Nanobody variants against ribosomal RNA large subunit methyltransferase H

The nanobody covered a surface of bacterial ribosomal RNA large subunit methyltransferase H where helices, strands and loops meet, offering a mix of nonpolar side chains, charged groups and exposed backbone. All structures and binding effects described here were computed, and none was tested by experiment.

Target sequence: MKINFVSIESSRPKWAETAFDSYKTKFNKSISVNWTGIKPISRNKNYSVSEVVKKESNLLASKVRQDNFVIALDKGGSELSTERFKVHFDNWISNSKDLSFIIGGPDGLSKALIEKSDFCWSLSNLTFPHSIVPVLALEQIYRVWSITQNHPYHK

Starting binder sequence: EVQLVESGGGLVQAGGSLRLSCAASGFTFSRYNMDWYRQAPGKQRVVVASINRKGNTVYSNSVKGRFTISRDNAKNTVYLQMNSLKPEDTAVYYCAAFPHHYFPSDKGNYWGQGTQVTVSS

The two are predicted to dock like this:
């Protein structure tokens, strides 16, 4: 199965790429992980913030296959413990062939894209740099997957 | 005014079946994710089944394969079909509604008052 991350990003710091790849390579052949970046729309044009967010969200949606289970990462989504996340993740992979995780730019995701997604996930009420969010999400995915594999990573 | 009203609880022998219903009013039902929780005496309330706006379902391990959650958006109703009931399924069952996303103006979650399910051996 494929796990796709699609994010709005101006650049990808080497530390974020290195950390993401370190978790990506921990999965076995049954799971393929990809991270696609889309450049943000310029904020210094005559566009309002809401117009920029709408345009960025349309670009994100264009990279997501219609048959994927879509998880929007946003602080207004569901906060989950490791145990609760594992229950959701296990059901997602049983019920879906591929997953897409969508991460907005500095001003977040449009209301329309959030509403269209299958699940909205909040990693924390804290504010994070956008480059770390895919790394944190992938680490949490690996954590719950490792439990299913009887790998001692968790605990 | 928001209301979630559970019905269909009762006393049943082990191995039996019950169907719970939860009638919703006062909000846009089709935009909410719906859960069934249960609370056994002296225990914490735990989720047993969930169904999102698109019909995707999630079950706890304790009920998977025995319980089926469904929704009818035309009737503003969520159901829990409970088969192969066990004494450990004895609890008060609560219907709950959760928004897909909490916008700043959202008022949070909605809960029903609960319906008792008792499974005798």
């Amino acid at each position: 199965m494929k796990i796709n991350f699609v994010s709005i990003e101006s650049s990808r710091p080497k530390w974020a790429e290195t950390a993401f790849d370190s978790y990506k390579t921990k999965f076995n052949k049954s799971i393929s992980v990809n991270w696609t970046g889309i450049k943000p729309i310029s904020r210094n044009k005559n566009y309002s913030v809401s117009e920029v967010v709408k345009k960025e969200s349309n670009l994100l949606a264009s990279k997501v296959r219609q048959d994927n289970f879509v998880i929007a990462l946003d602080k207004g989504g569901s906060e989950l413990s490791t145990e609760r996340f594992k229950v959701h993740f296990d059901n997602w992979i049983s019920n879906s062939k591929d997953l897409s995780f969508i991460i907005g730019g500095p001003d977040g995701l449009s209301k329309a894209l959030i509403e269209k997604s299958d699940f909205c996930w909040s990693l924390s009420n804290l504010t994070f740099p956008h480059s770390i969010v895919p790394v944190l999400a992938l680490e949490q995915i690996y954590r719950v997957w490792s439990i299913t594999q009887n790998h001692p990573y968790h605990k | 005014e928001v209301q979630l009203v559970e019905s269909g609880g009762g006393l049943v022998q082990a191995g039996g079946s019950l169907r719970l219903s939860c009638a919703a009013s006062g909000f846009t039902f089709s935009r909410y994710n719906m859960d069934w929780y249960r609370q056994a005496p002296g225990k914490q309330r735990v989720v047993v089944a969930s169904i999102n706006r698109k019909g995707n379902t999630v079950y706890s391990n304790s009920v998977k394969g025995r319980f089926t959650i469904s929704r009818d958006n035309a009737k503003n109703t969520v159901y829990l079909q409970m088969n192969s009931l066990k004494p450990e399924d004895t609890a008060v069952y609560y219907c709950a509604a959760f928004p897909h996303h909490y916008f700043p103006s959202d008022k949070g979650n909605y809960w029903g008052q609960g319906t008792q399910v008792t499974v005798s051996s």

Numbering runs sequentially along each chain rather than following an antibody scheme. Each trial was built on and compared with the baseline, the best design up to that point.

1. H100N, in CDR3, produced much weaker predicted binding. The histidine had hydrogen-bonded to target S117 and the I114 backbone while resting against I114, F119 and C120. The variant could not be placed reliably, but asparagine may have been unable to supply that combination of hydrogen bonds and ring packing. The baseline kept H100.

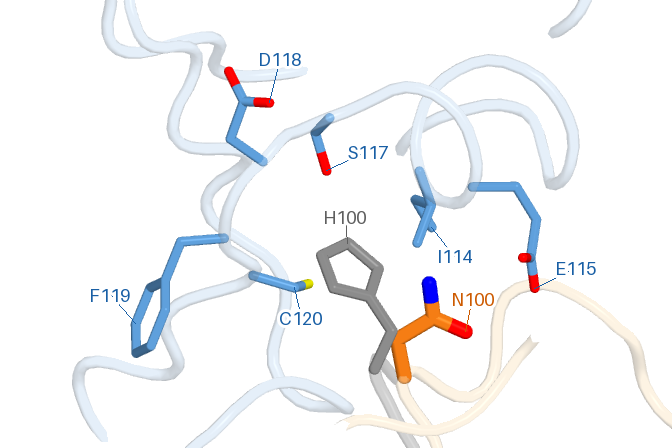
H100N overlaid on the earlier pose, with the old side chain gray, the new one orange, and target I114, S117, F119 and C120 among the blue residues. Here and below, any dashes link polar atoms that lie close in one sampled model; only those that persist from model to model count as bonds in the text.

2. With Y102F in CDR3, predicted affinity was lower than the baseline's. The tyrosine had lain against target loop residue G76, and their backbones shared a hydrogen bond. Phenylalanine lacks only the hydroxyl, which that bond did not use, and with no dependable model of the new complex the loss went unexplained. The substitution was dropped.

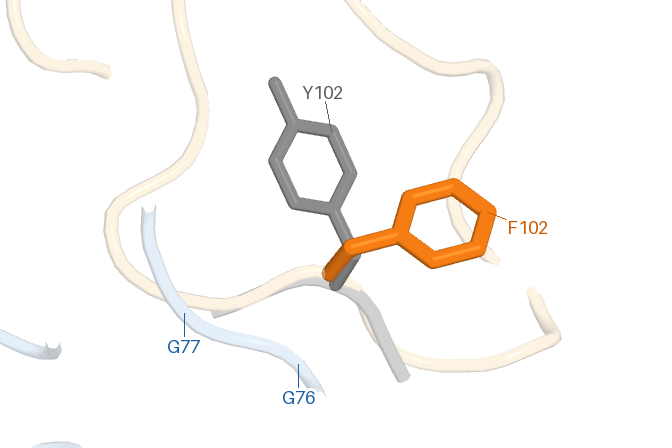
Y102F beside target G76 and G77.

3. Modeling suggested that R31P in CDR1, together with Y102F, greatly loosened binding. Binder R31 had formed a salt bridge with target E115, which proline cannot make. The variant's position was uncertain, but the pair fared worse than Y102F alone, implying an added cost from losing the charge or constraining the loop. Neither was kept.

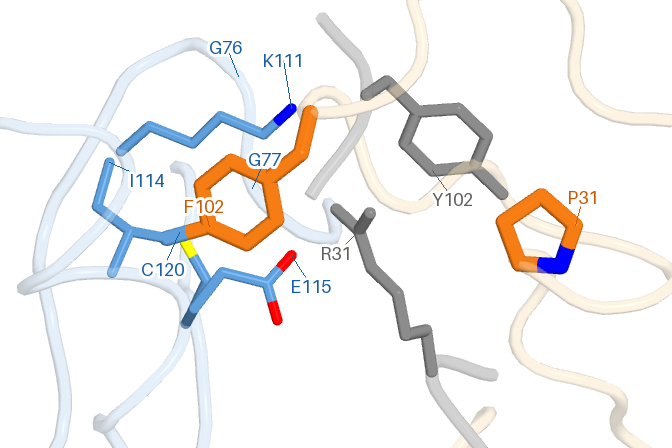
R31P and Y102F with target G76, G77, K111 and E115.

4. H100F was expected to lower affinity. Phenylalanine offers a ring for the surface formed by target I114, F119 and C120, but lacks histidine's hydrogen-bonding nitrogens. No trustworthy pose emerged, so that explanation remained an inference. Histidine stayed.

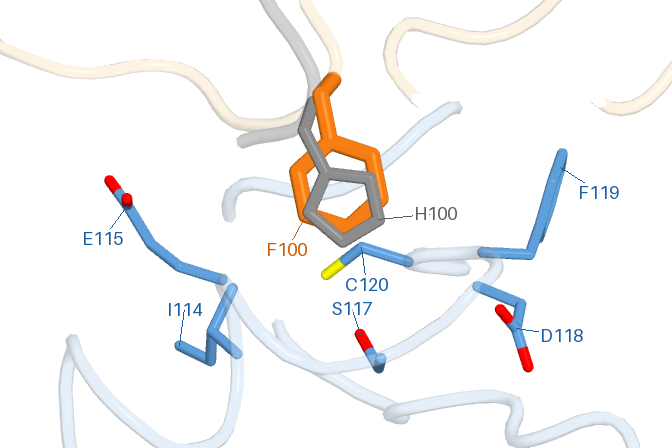
H100F near target I114, S117, F119 and C120.

5. H100I sharply weakened predicted binding, and the new contacts could not be assigned. Branched, nonpolar isoleucine has no side-chain group to bond with target S117 or the I114 backbone, which suggested that hydrophobic bulk was not enough here. The baseline was unchanged.

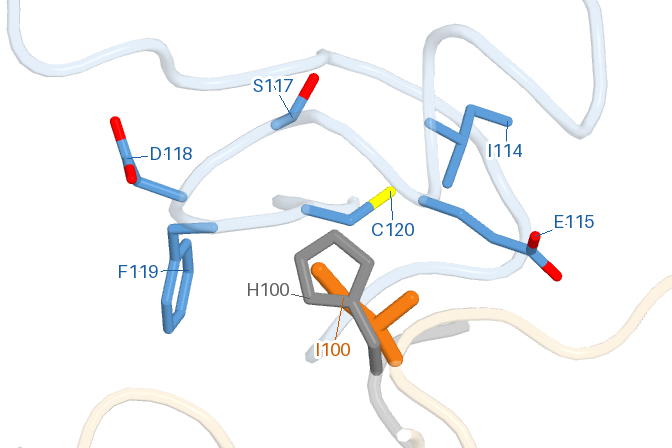
H100I near target I114, S117, F119 and C120.

6. For K54D in CDR2 with H101K in CDR3, the computed verdict was strongly detrimental. Binder K54 had made a salt bridge to target D118 and a hydrogen bond to the K116 backbone. Binder H101 had hydrogen-bonded to target D74 and nestled among D74, G76, I114 and C120. Aspartate might repel D118, and lysine might fit poorly in place of a ring, but the pose was unresolved and the effects inseparable. Both were discarded.

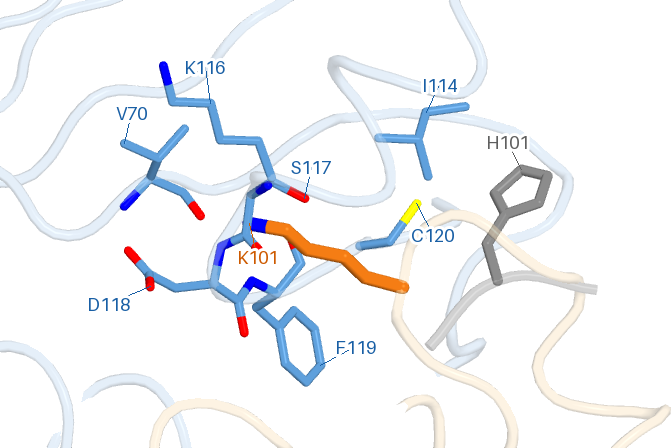
H101K overlaid on the earlier pose, with target V70, I114, F119 and C120.

7. R53T and V58H, both in CDR2, produced far weaker modeled binding and no reliable placement. Binder R53 had paired with the charge of target E115 and hydrogen-bonded to the E115 and S117 backbones, while binder V58 had leaned on target helix residues V87, H88 and N91. Threonine lacks arginine's reach and charge, and histidine is larger and more polar than valine, so either could have contributed. Neither was carried forward.

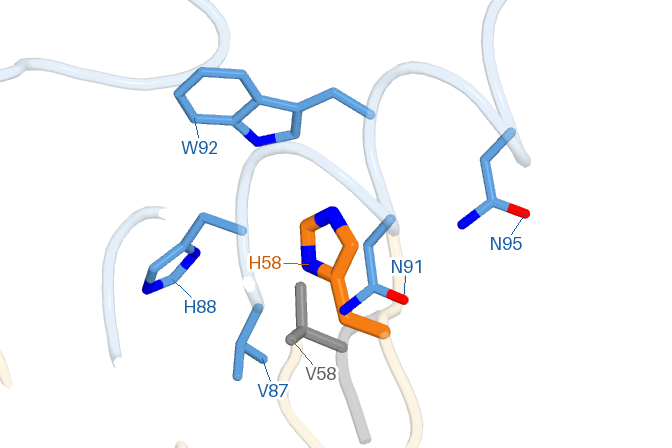
V58H with target V87, H88, N91, W92 and N95.

8. With Y59H in CDR2, predicted affinity was similar to the baseline's. Tyrosine had only grazed target V87 and N91, and histidine just brushed V87, consistent with a peripheral side chain. Elsewhere, binder F103 gained contact with target I114, without a net benefit. The baseline retained Y59.

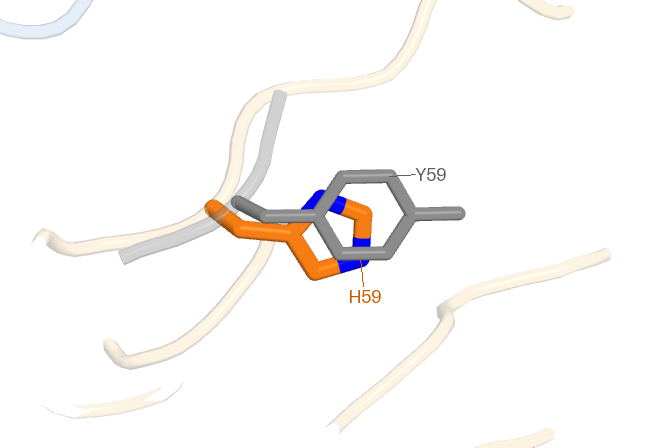
Y59H, with no target residue near enough to be drawn.

9. The modeled complex suggested that F103W in CDR3 tightened binding. Phenylalanine had rested against target K111. Tryptophan preserved that contact, extended onto I114 and hydrogen-bonded to E115. Its larger ring and NH donor probably suited a helical patch that presents nonpolar surface beside an acidic residue. This variant became the baseline.

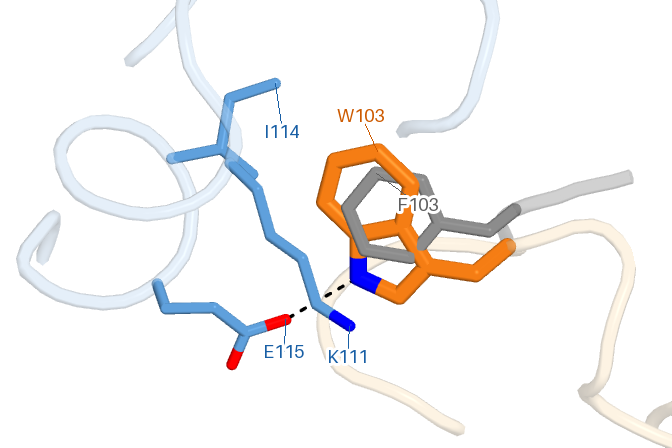
F103W with target K111, I114 and E115.

10. H100M was expected to lower affinity greatly. Methionine still touched target I114, F119 and C120 and also pressed against E115 and S117, but histidine's hydrogen bonds were gone. Target E115 also lost its salt bridge to binder R53 and its hydrogen bond to binder W103. Broader packing apparently could not replace this polar network, and H100 stayed.

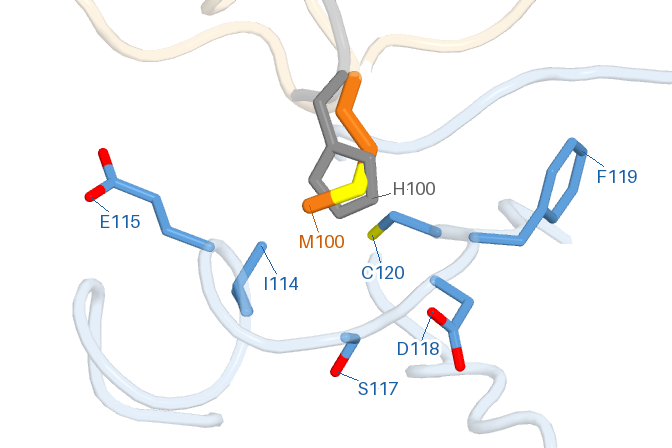
H100M with target I114, E115, S117, F119 and C120.

11. N56W with V58I, both in CDR2, improved predicted binding. Asparagine had contacted target F69, whereas tryptophan reached both F69 and N95. Isoleucine held valine's contacts with target H88 and N91 but gave up V87. Elsewhere, binder R31 no longer sat close to the like charge of target K111. The larger side chains may have buried more surface, though neither could be credited alone. Both entered the baseline.

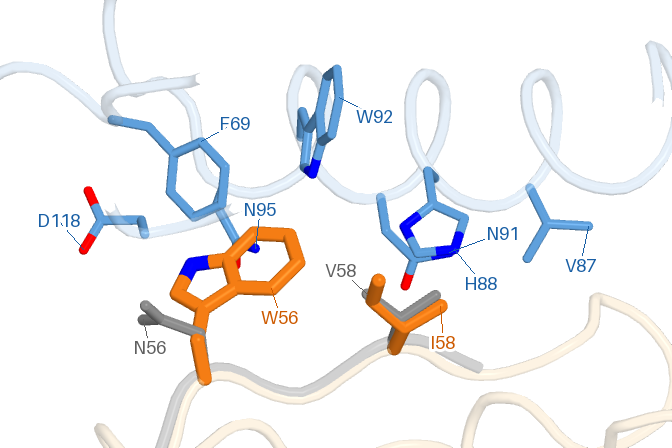
N56W and V58I with target F69, V87, H88, N91 and N95.

12. For Y59N with H101A, the predicted effect was highly detrimental. The backbone hydrogen bond that binder Y59 made to target N91 in this baseline gave way to a glancing contact. Alanine at 101 reached only target C120, losing the hydrogen bond to D74 and the packing against D74, G76 and I114. The vacated space was a plausible cause, but neither substitution was tested separately. Both were dropped.

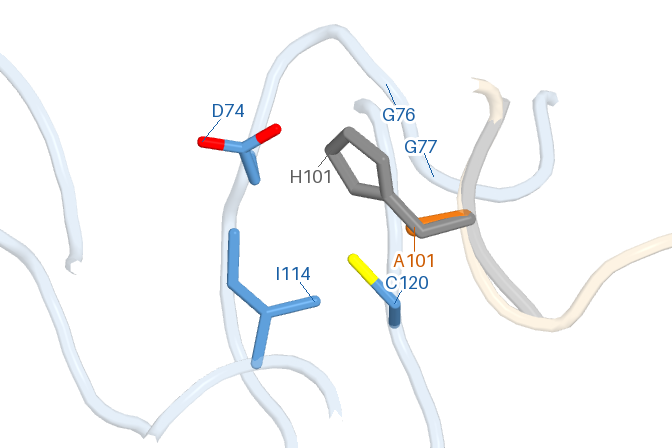
H101A with target D74, G76, G77, I114 and C120.

13. Y102Q produced much weaker computed binding. Glutamine maintained the backbone hydrogen bond with target G76 but no longer lay against that residue as tyrosine had. Close packing on this loop may have mattered, although so small a contact change did not fully account for the large drop. Tyrosine was retained.

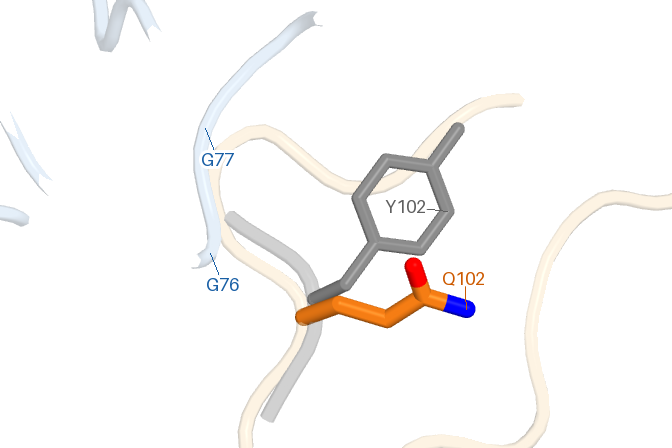
Y102Q beside target G76 and G77.

14. With I58N, predicted affinity fell below the baseline's. Asparagine traded isoleucine's packing against target H88 for a hydrogen bond and still touched N91, but binder Y59 lost its backbone hydrogen bond to N91. This part of the helix seemed to prefer an aliphatic partner, perhaps because the new bond did not repay the cost of stripping water from an amide. I58 stayed.

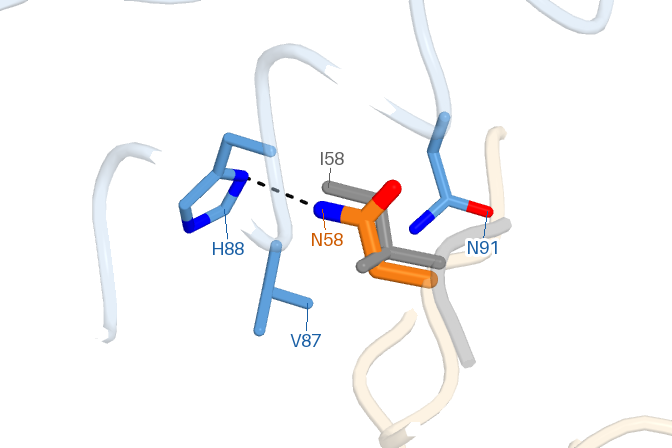
I58N with target V87, H88 and N91.

15. Modeling suggested that Y102D tightened binding. Like tyrosine, aspartate sat against target G76 and shared a backbone hydrogen bond with it. Elsewhere, binder R31 regained the salt bridge to target E115 seen in the starting design. A subtle repositioning may have helped, since the local contacts did not explain the gain. Y102D joined the baseline.

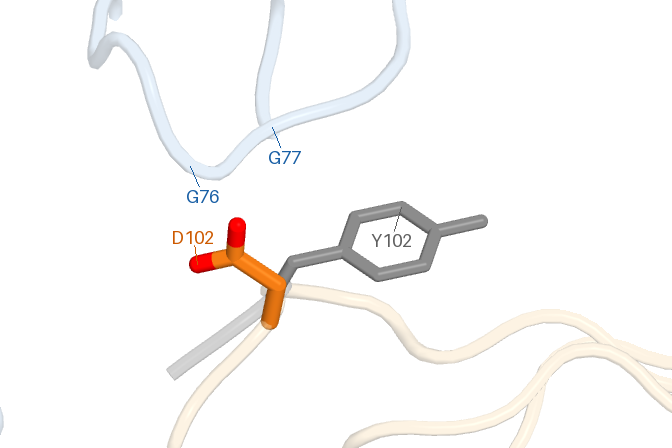
Y102D beside target G76 and G77.

16. R53H was expected to reduce affinity sharply. Histidine kept the hydrogen bond to the backbone of target E115 but lost both the E115 salt bridge and the bond to the S117 backbone. Being shorter and mostly uncharged, it probably could not span the partners that arginine held at once. R53 was kept.

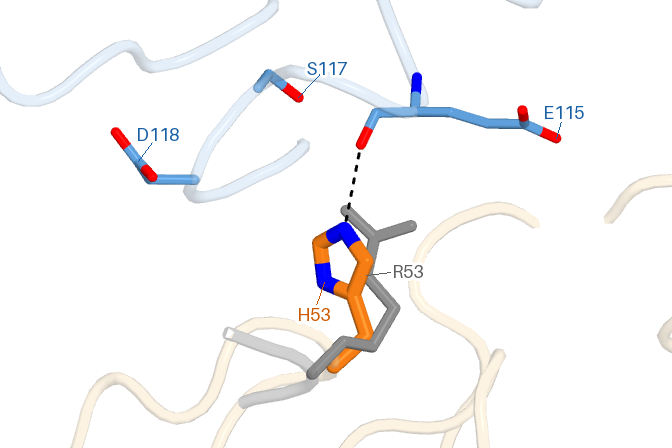
R53H with target E115, S117 and D118.

The best design overall came from trial 15 and carried N56W, V58I, Y102D and F103W. It was predicted to bind far better than the starting design, and its interface was modeled with confidence.

Final binder sequence: EVQLVESGGGLVQAGGSLRLSCAASGFTFSRYNMDWYRQAPGKQRVVVASINRKGWTIYSNSVKGRFTISRDNAKNTVYLQMNSLKPEDTAVYYCAAFPHHDWPSDKGNYWGQGTQVTVSS

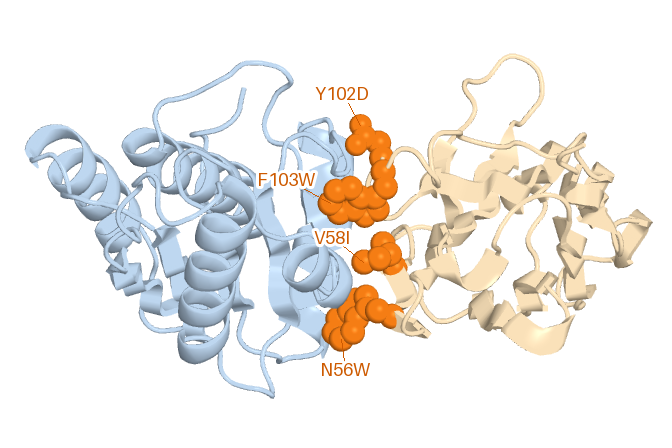
The whole final complex, with the target pale blue, the binder pale orange and the side chains that differ from the start as orange spheres.

The predictions favored a polar core around target residues 114 to 120, flanked by close packing. Binder position 100 did best as histidine, which both packed and hydrogen-bonded, and position 53 as arginine, which engaged target E115 and the nearby backbone. Keeping binder R31 opposite target E115 was also supported, as were binder K54 opposite D118 and H101 opposite D74, although these were changed only in paired substitutions.

Around that core, the predictions favored tryptophan at binder position 103, against target K111, I114 and E115. They also favored the combination of binder W56, which in the final model lay against target F69, W92, N95 and K97, with aliphatic I58 against H88 and N91. Aspartate was the preferred residue among those tried at binder position 102, next to target G76, and position 59 tolerated histidine. They disfavored asparagine or nonpolar replacements at 100, a shorter, neutral side chain at 53, asparagine at 58, and phenylalanine or glutamine at 102.